Q: What surface of the target does this binder cover?

A: It covers a largely acidic patch of a GIY-YIG nuclease family protein from Gammaproteobacteria, made up of an exposed strand edge, nearby loops and a little helix.

Q: Here is the target: MAKKTSYKLEFDGFWRSEDKQDIPEGTGIYCVYEGKYCDEGEDAGSIELLTLIYVGESKNVRQRIIKHEKFREWMQHTHKGTELCFSYAPYEGKVPDRKRISAALIYQHQPPSNKKQLNSFPYDKTQIVLSGNIDLLTEQFDLDKVLS

And here is the starting 64-residue minibinder: STIVRLFDSNGKDPRAVMAEVKRRLIERFGPEEGRRLFSQNRGRLSNPDRLDPRFAAILDEVLA

A model of the two together, with the target as the first chain:
């Protein structure tokens, strides 16, 4: 009998690259996107989310995003006129649960800058329920254990 | 792809508006609490119902 665990996350977003110092120093899940900021016309002040690049977790999301060793790799997934932008879901639960959540998001979405957790999901049945600024993410999904 | 309106600054410079909101939060609540309120709410502009009332009030003053 497999135990199913459900996690609910609400994402805040989106911080542009120029605003990354304003990301909270909180614990949780972050996502890195390619975005195109519109600064004129009817859509001025808007951002178009084009690509989900990376999913991570940290005890301090601001510090992780600002100082991430993969920043140069993330930039490879932007183009002329686009930029990195970020979302953040607070999660104050235990480290194993935070890692399980990030693993679920990575497995489900296959972001191009993640290198691990693409081909396996070594956890019991997991449900993820998302709300807020979750563009390009699946709002709700279940994953079964996948060993490979 | 989807388009998200991050912030309607009512014709003002969005960076200048956010800088002034932060300055007033720090002035009224001190540097630690002011910065905390700013960071917690800066990413919620597209969801105004989730804004802390203190942040929302100062944002309204700056946009007035």
């Amino acid at each position: 009998m497999a135990k199913k665990t459900s996690y609910k996350l609400e994402f805040d977003g989106f911080w542009r690259s120029e605003d990354k110092q304003d990301i909270p120093e909180g614990t949780g899940i972050y996502c890195v996107y390619e975005g195109k900021y519109c600064d004129e016309g009817e859509d001025a002040g808007s951002i178009e989310l084009l690509t989900l690049i990376y999913v991570g977790e940290s005890k301090n999301v601001r510090q992780r995003i600002i100082k991430h060793e993969k920043f140069r790799e993330w930039m490879q997934h932007t183009h002329k006129g686009t930029e990195l932008c970020f979302s953040y879901a607070p999660y104050e639960g235990k480290v194993p649960d935070r890692k399980r959540i990030s693993a679920a998001l990575i497995y489900q979405h296959q972001p191009p800058s993640n290198k691990k957790q693409l081909n396996s999901f070594p956890y019991d049945k997991t449900q993820i329920v998302l709300s807020g600024n979750i563009d390009l993410l699946t709002e709700q999904f279940d994953l079964d254990k996948v060993l490979s | 792809s989807t388009i998200v309106r991050l912030f309607d600054s009512n014709g003002k410079d969005p960076r200048a508006v956010m800088a002034e909101v932060k300055r007033r939060l720090i002035e009224r609540f001190g540097p630690e609490e002011g910065r905390r309120l700013f960071s917690q709410n800066r990413g919620r502009l597209s969801n105004p119902d989730r804004l802390d009332p203190r942040f929302a009030a100062i944002l309204d003053e700056v946009l007035a």

How do they fit together?

A: The binder's first strand pairs with the target's backbone around I47 and L49, while its helices and a later loop reach the target's E10, D12 and D22. All structures and binding outcomes here come from computational prediction, and none is an experimental measurement. Each mutant is compared with the parent, the best design up to that point.

Q: Take F7→W with R50→L. The binder's F7 makes a backbone hydrogen bond to the target's G45, and R50 forms salt bridges with the target's E10 and D12. What happens?

A: This mutant is expected to be a much weaker binder, and it has no reliable placement on the target. Leucine cannot pair with acidic side chains, a plausible cost, but the bulky tryptophan may also matter.

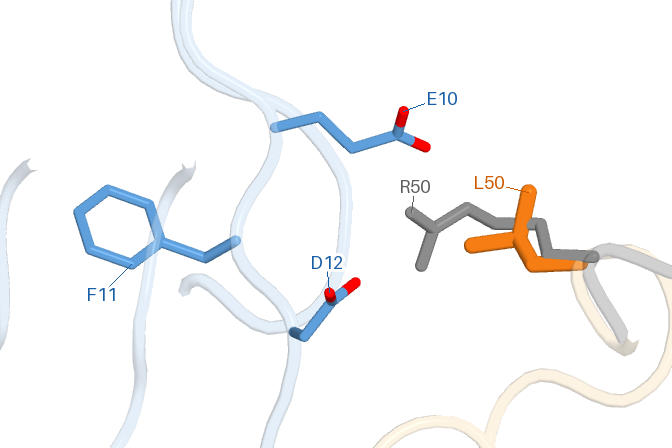
R50→L beside the target's E10, F11 and D12, with the old side chain gray, the new one orange and target residues blue. These views use one predicted model apiece and draw its polar contacts as dashes; some don't hold up in repeat predictions, and the text doesn't count them.

Q: What about K22→N with R44→Y? On the binder, K22 makes a salt bridge to the target's D22, while R44 lies against the target's D12 and pairs with its charge.

A: The combination is predicted to be severely damaging. The bound arrangement becomes uncertain. Both swaps remove a positive charge facing an acid, so either could be responsible.

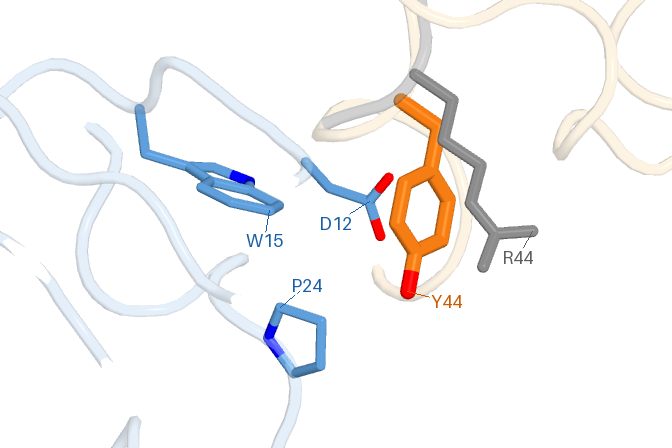
R44→Y with the target's D12, W15 and P24.

Q: In the binder's strand, I3 rests on the target's E48, and R5 only grazes E42, G45 and S46. How do I3→T and R5→K fare?

A: Together they are predicted to be advantageous, and this mutant becomes the parent. T3 makes only light contact, K5 hydrogen-bonds to the backbone of the target's A44, and the binder's T2 settles against the target's D135. Threonine suits an exposed strand, and lysine may fit the neighboring loop better, though their effects cannot be separated.

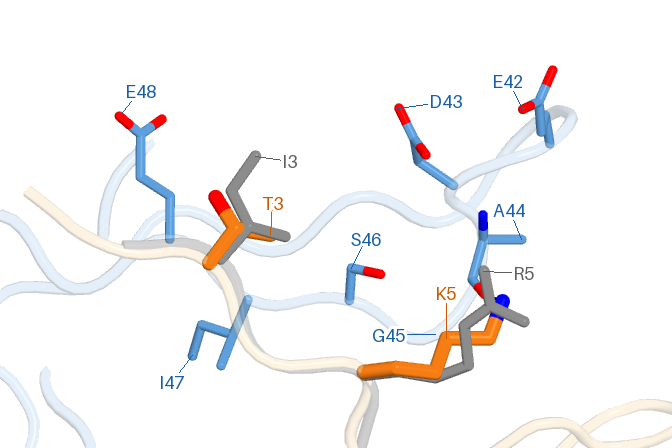
R5→K and I3→T along the target's stretch from E42 to E48.

Q: Consider F7→E with K22→M. The binder's F7 has its backbone bond to the target's G45, and K22 now just brushes the target's D22.

A: A far weaker binder is expected, with no dependable docking. Glutamate adds negative charge near an acidic loop and methionine removes positive charge, so poorer electrostatic matching is a possible cause.

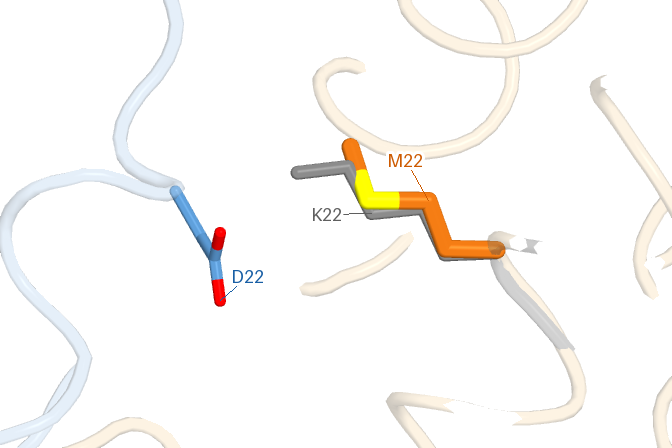
K22→M near the target's D22, with the mutant laid onto the earlier design's pose.

Q: The binder's loop residue R42 forms salt bridges with the target's D19 and D22, and leans on the latter. What does R42→S do?

A: It is expected to make a stronger binder, so it is carried forward. S42 hydrogen-bonds to the target's W15, and the binder's K5 gains a bond to the backbone of the target's E42. Meanwhile, the binder's V4 loses its packing against the target's F14, and its R15 approaches the like-charged target R16. A short polar group beside W15 may be worth more than exposed salt bridges from a flexible arginine.

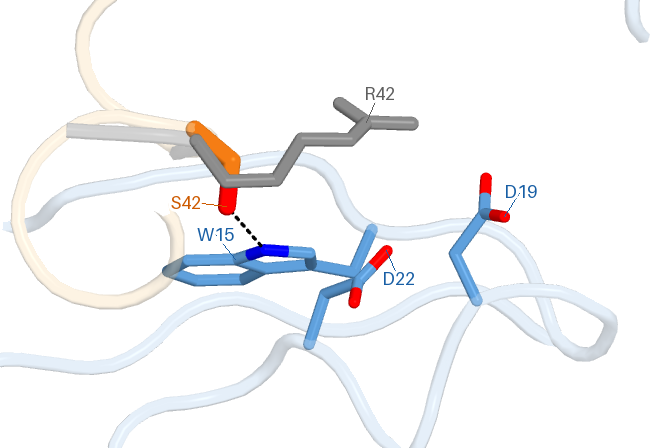
R42→S among the target's W15, D19 and D22.

Q: And P14→M with R44→Y? The binder's P14, in its first helix, scarcely meets the target's Y37, and R44 still pairs with the target's D12.

A: Predicted binding is much weaker, and the mutant's position is unresolved. Both mutants containing Y44 fare badly, which casts suspicion on that swap, but each also carries another change.

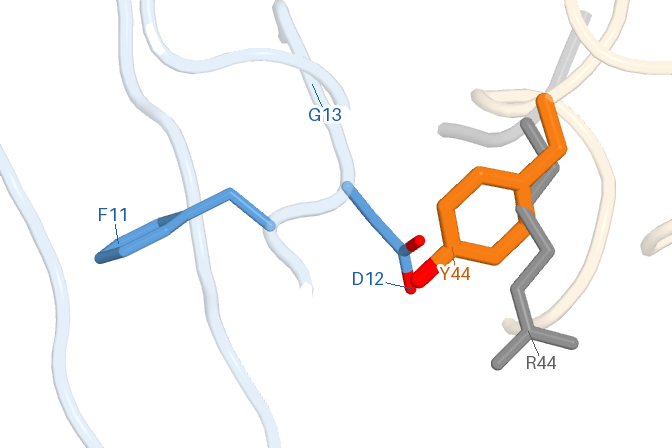
R44→Y by the target's F11, D12 and G13, with the mutant laid onto the earlier design's pose.

Q: How about G43→A with R50→F? The binder's G43 bonds backbone to backbone with the target's G13, and R50 bridges to E10 and D12.

A: These swaps are predicted to be highly damaging, leaving no trustworthy complex. Alanine could crowd a close backbone approach or strain the loop, and phenylalanine offers the acids no counter-charge.

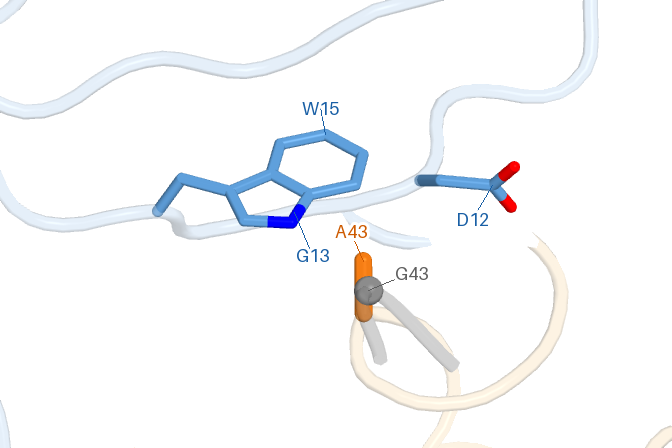
G43→A next to the target's D12, G13 and W15.

Q: What of R44→K alone, where the binder's arginine has both packing and a salt bridge with the target's D12?

A: Lysine is predicted to be tolerated, with no clear gain, so the parent keeps R44. K44 still lies against D12 but loses the salt bridge. A long, positive side chain may be enough here without that exact pairing.

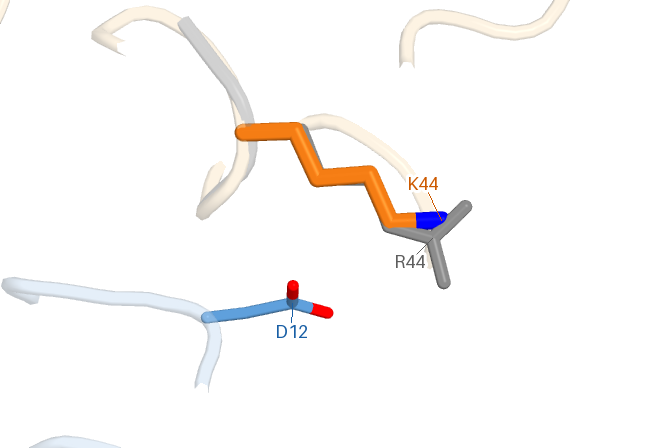
R44→K against the target's D12.

Q: In the binder's second helix, S39 hydrogen-bonds to the target's R62 and the backbone of D22. Suppose S39→A comes with R50→K, at the arginine bridging E10 and D12.

A: That mutant is expected to be a far weaker binder. A39 loses the hydrogen bonds and only skims the surface, while K50 keeps the bridge to E10 but not D12. Arginine's broad charged tip may span those acids better than lysine's, although the loss of serine could contribute.

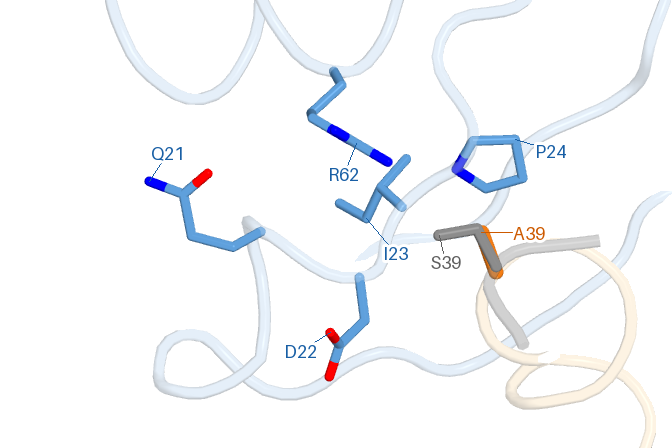
S39→A with the target's Q21, D22, I23, P24 and R62.

Q: The binder's F38, also in that helix, sits against the target's D22. What follows from F38→V?

A: Predicted binding is essentially unchanged, and the parent stays. Valine maintains the contact with D22, suggesting that it does not need an aromatic ring.

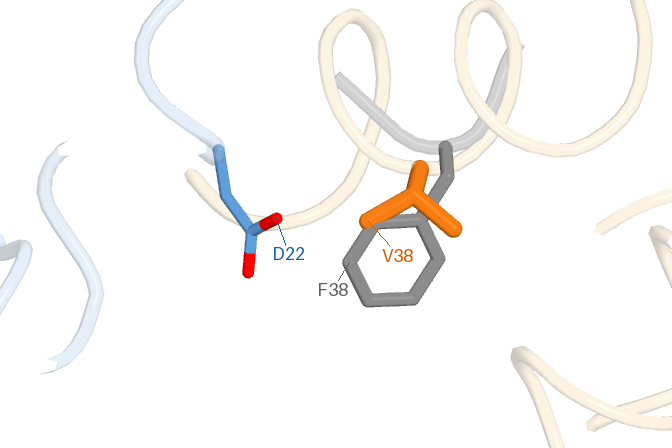
F38→V beside the target's D22.

Q: Take K5→R with S42→R. The binder's K5 bonds to the target's backbone at E42 and A44, and S42 bonds to the target's W15.

A: Restoring both arginines is predicted to be damaging. R5 keeps the backbone bonds, and R42 regains its bridges to D19 and D22 in place of the W15 bond. However, the binder's K22 and S39 lose their salt bridge and hydrogen bond to the target's D22. R42 may compete for that residue, which would fit the earlier gain from serine alone.

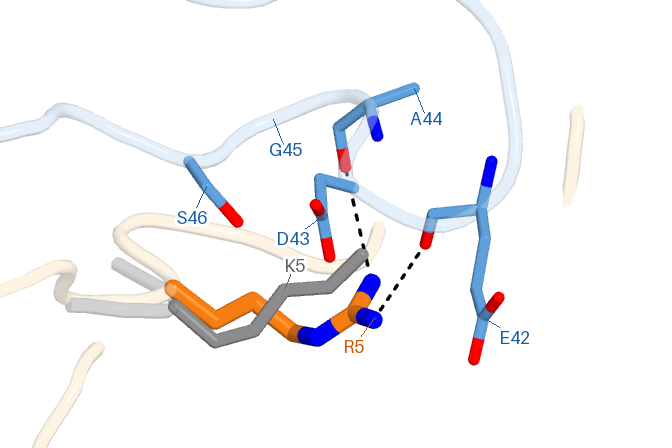
K5→R along the target's E42, D43, A44, G45 and S46.

Q: What about V4→A with S42→A? The binder's V4 pairs through its backbone with the target's I47, and S42 has its bond to W15.

A: A much weaker binder is expected. A4 retains the backbone pairing and contacts the target's F14, while A42 hardly reaches W15. The missing hydroxyl could explain this, as could alanine's lower preference for strands.

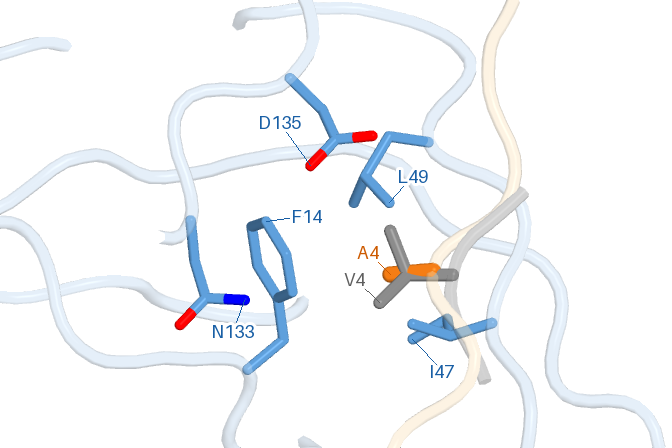
V4→A amid the target's F14, I47, L49, N133 and D135.

Q: And K5→Q with S39→G? The binder's K5 bonds to the target's backbone at E42 and A44, and S39 to the target's D22 backbone and R62.

A: The pair is predicted to be tolerated, though it does not replace the parent. Both new residues lose those bonds and touch the target only lightly. The binder's T2 also loses its bond to the target's D135, while P14 gains contact with the target's D39. The bonds from K5 and S39 therefore seem dispensable, at least in this combination.

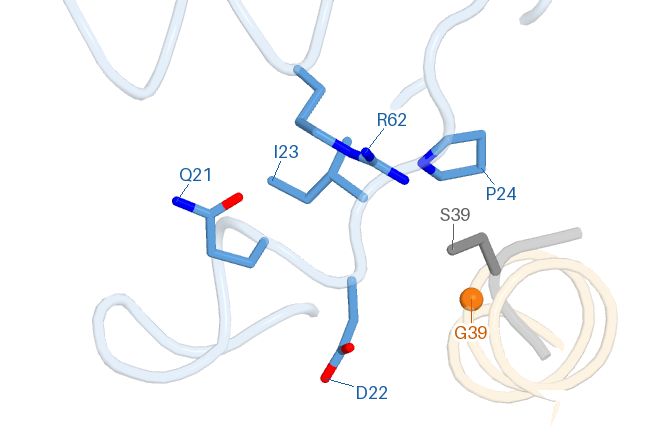
S39→G near the target's Q21, D22, I23, P24 and R62.

Q: What does S39→V do alone, replacing that same binder serine bonded to D22 and R62?

A: It is expected to give a weaker binder. V39 presses against the target's D22 and P24 without serine's hydrogen bonds, and the binder's S42 picks up a bond to the D22 backbone. Since the glycine mutant holds up without those bonds, valine's branched, nonpolar bulk is the likelier problem.

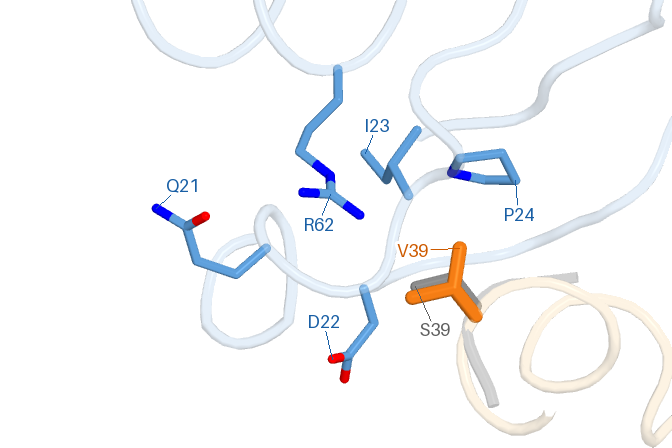
S39→V facing the target's Q21, D22, I23, P24 and R62.

Q: Consider N10→K with Q40→D. The binder's N10, in a loop, has no lasting target contact, and Q40, in the second helix, makes glancing contact with the target's P24.

A: The prediction is advantageous, making this the new parent. K10 has no persistent partner and D40 stays marginal to P24, although the binder's P14 gains packing against the target's D39. These contacts do not clearly explain the improvement.

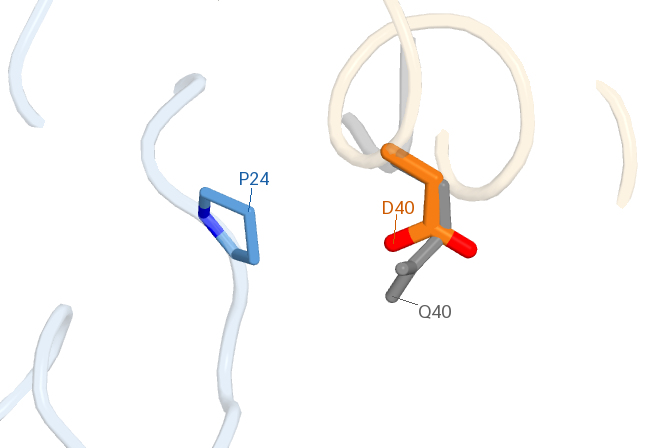
Q40→D near the target's P24.

Q: In this parent, the binder's K5 hydrogen-bonds to the backbone of the target's E42. How does K5→Y fare?

A: On its own, the swap is predicted to be severely damaging, and no credible bound arrangement emerges. Arginine, lysine and glutamine are all flexible and can be accommodated, so tyrosine's rigid ring may fit poorly against this loop.

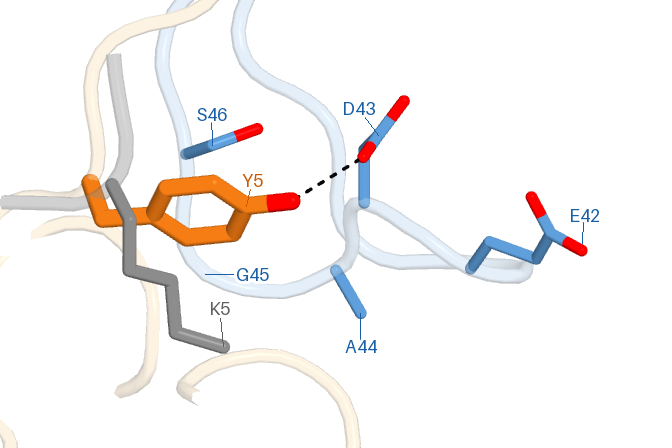
K5→Y alongside the target's E42, D43, A44, G45 and S46.

Q: Which design comes out best overall?

A: It carries I3→T, R5→K, N10→K, Q40→D and R42→S. It has a confidently modelled interface and is expected to be a much stronger binder than the starting design.

Its sequence is: STTVKLFDSKGKDPRAVMAEVKRRLIERFGPEEGRRLFSDNSGRLSNPDRLDPRFAAILDEVLA

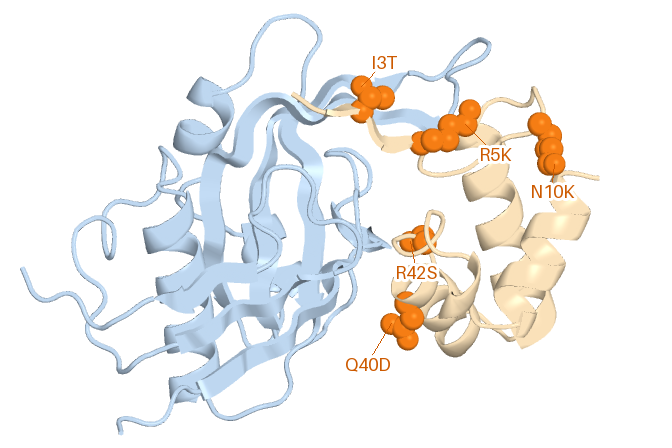
The whole final complex, with the target pale blue, the binder pale orange and side chains that differ from the start as orange spheres.

Q: So what does this target want from a binder?

A: The predictions favor a strand that pairs binder positions 2, 4 and 6 with the target's L49, I47 and G45, with a flexible polar residue such as lysine at 5. In the binder's later loop, they favor serine at 42 for the target's W15, arginine or lysine at 44 for D12, and arginine at 50 for E10 and D12. Around the target's D22, binder position 39 is best kept small, preferably serine, while 38 accepts phenylalanine or valine.

The clearest swaps to avoid are tyrosine at binder position 5, valine at 39 and a return to arginine at 42. Keeping the binder's V4, F7, P14, K22 and G43 is prudent, though the evidence for them, as for R50, comes only from paired swaps. Positive charge appears useful at particular sites, but extra salt bridges do not guarantee stronger predicted binding.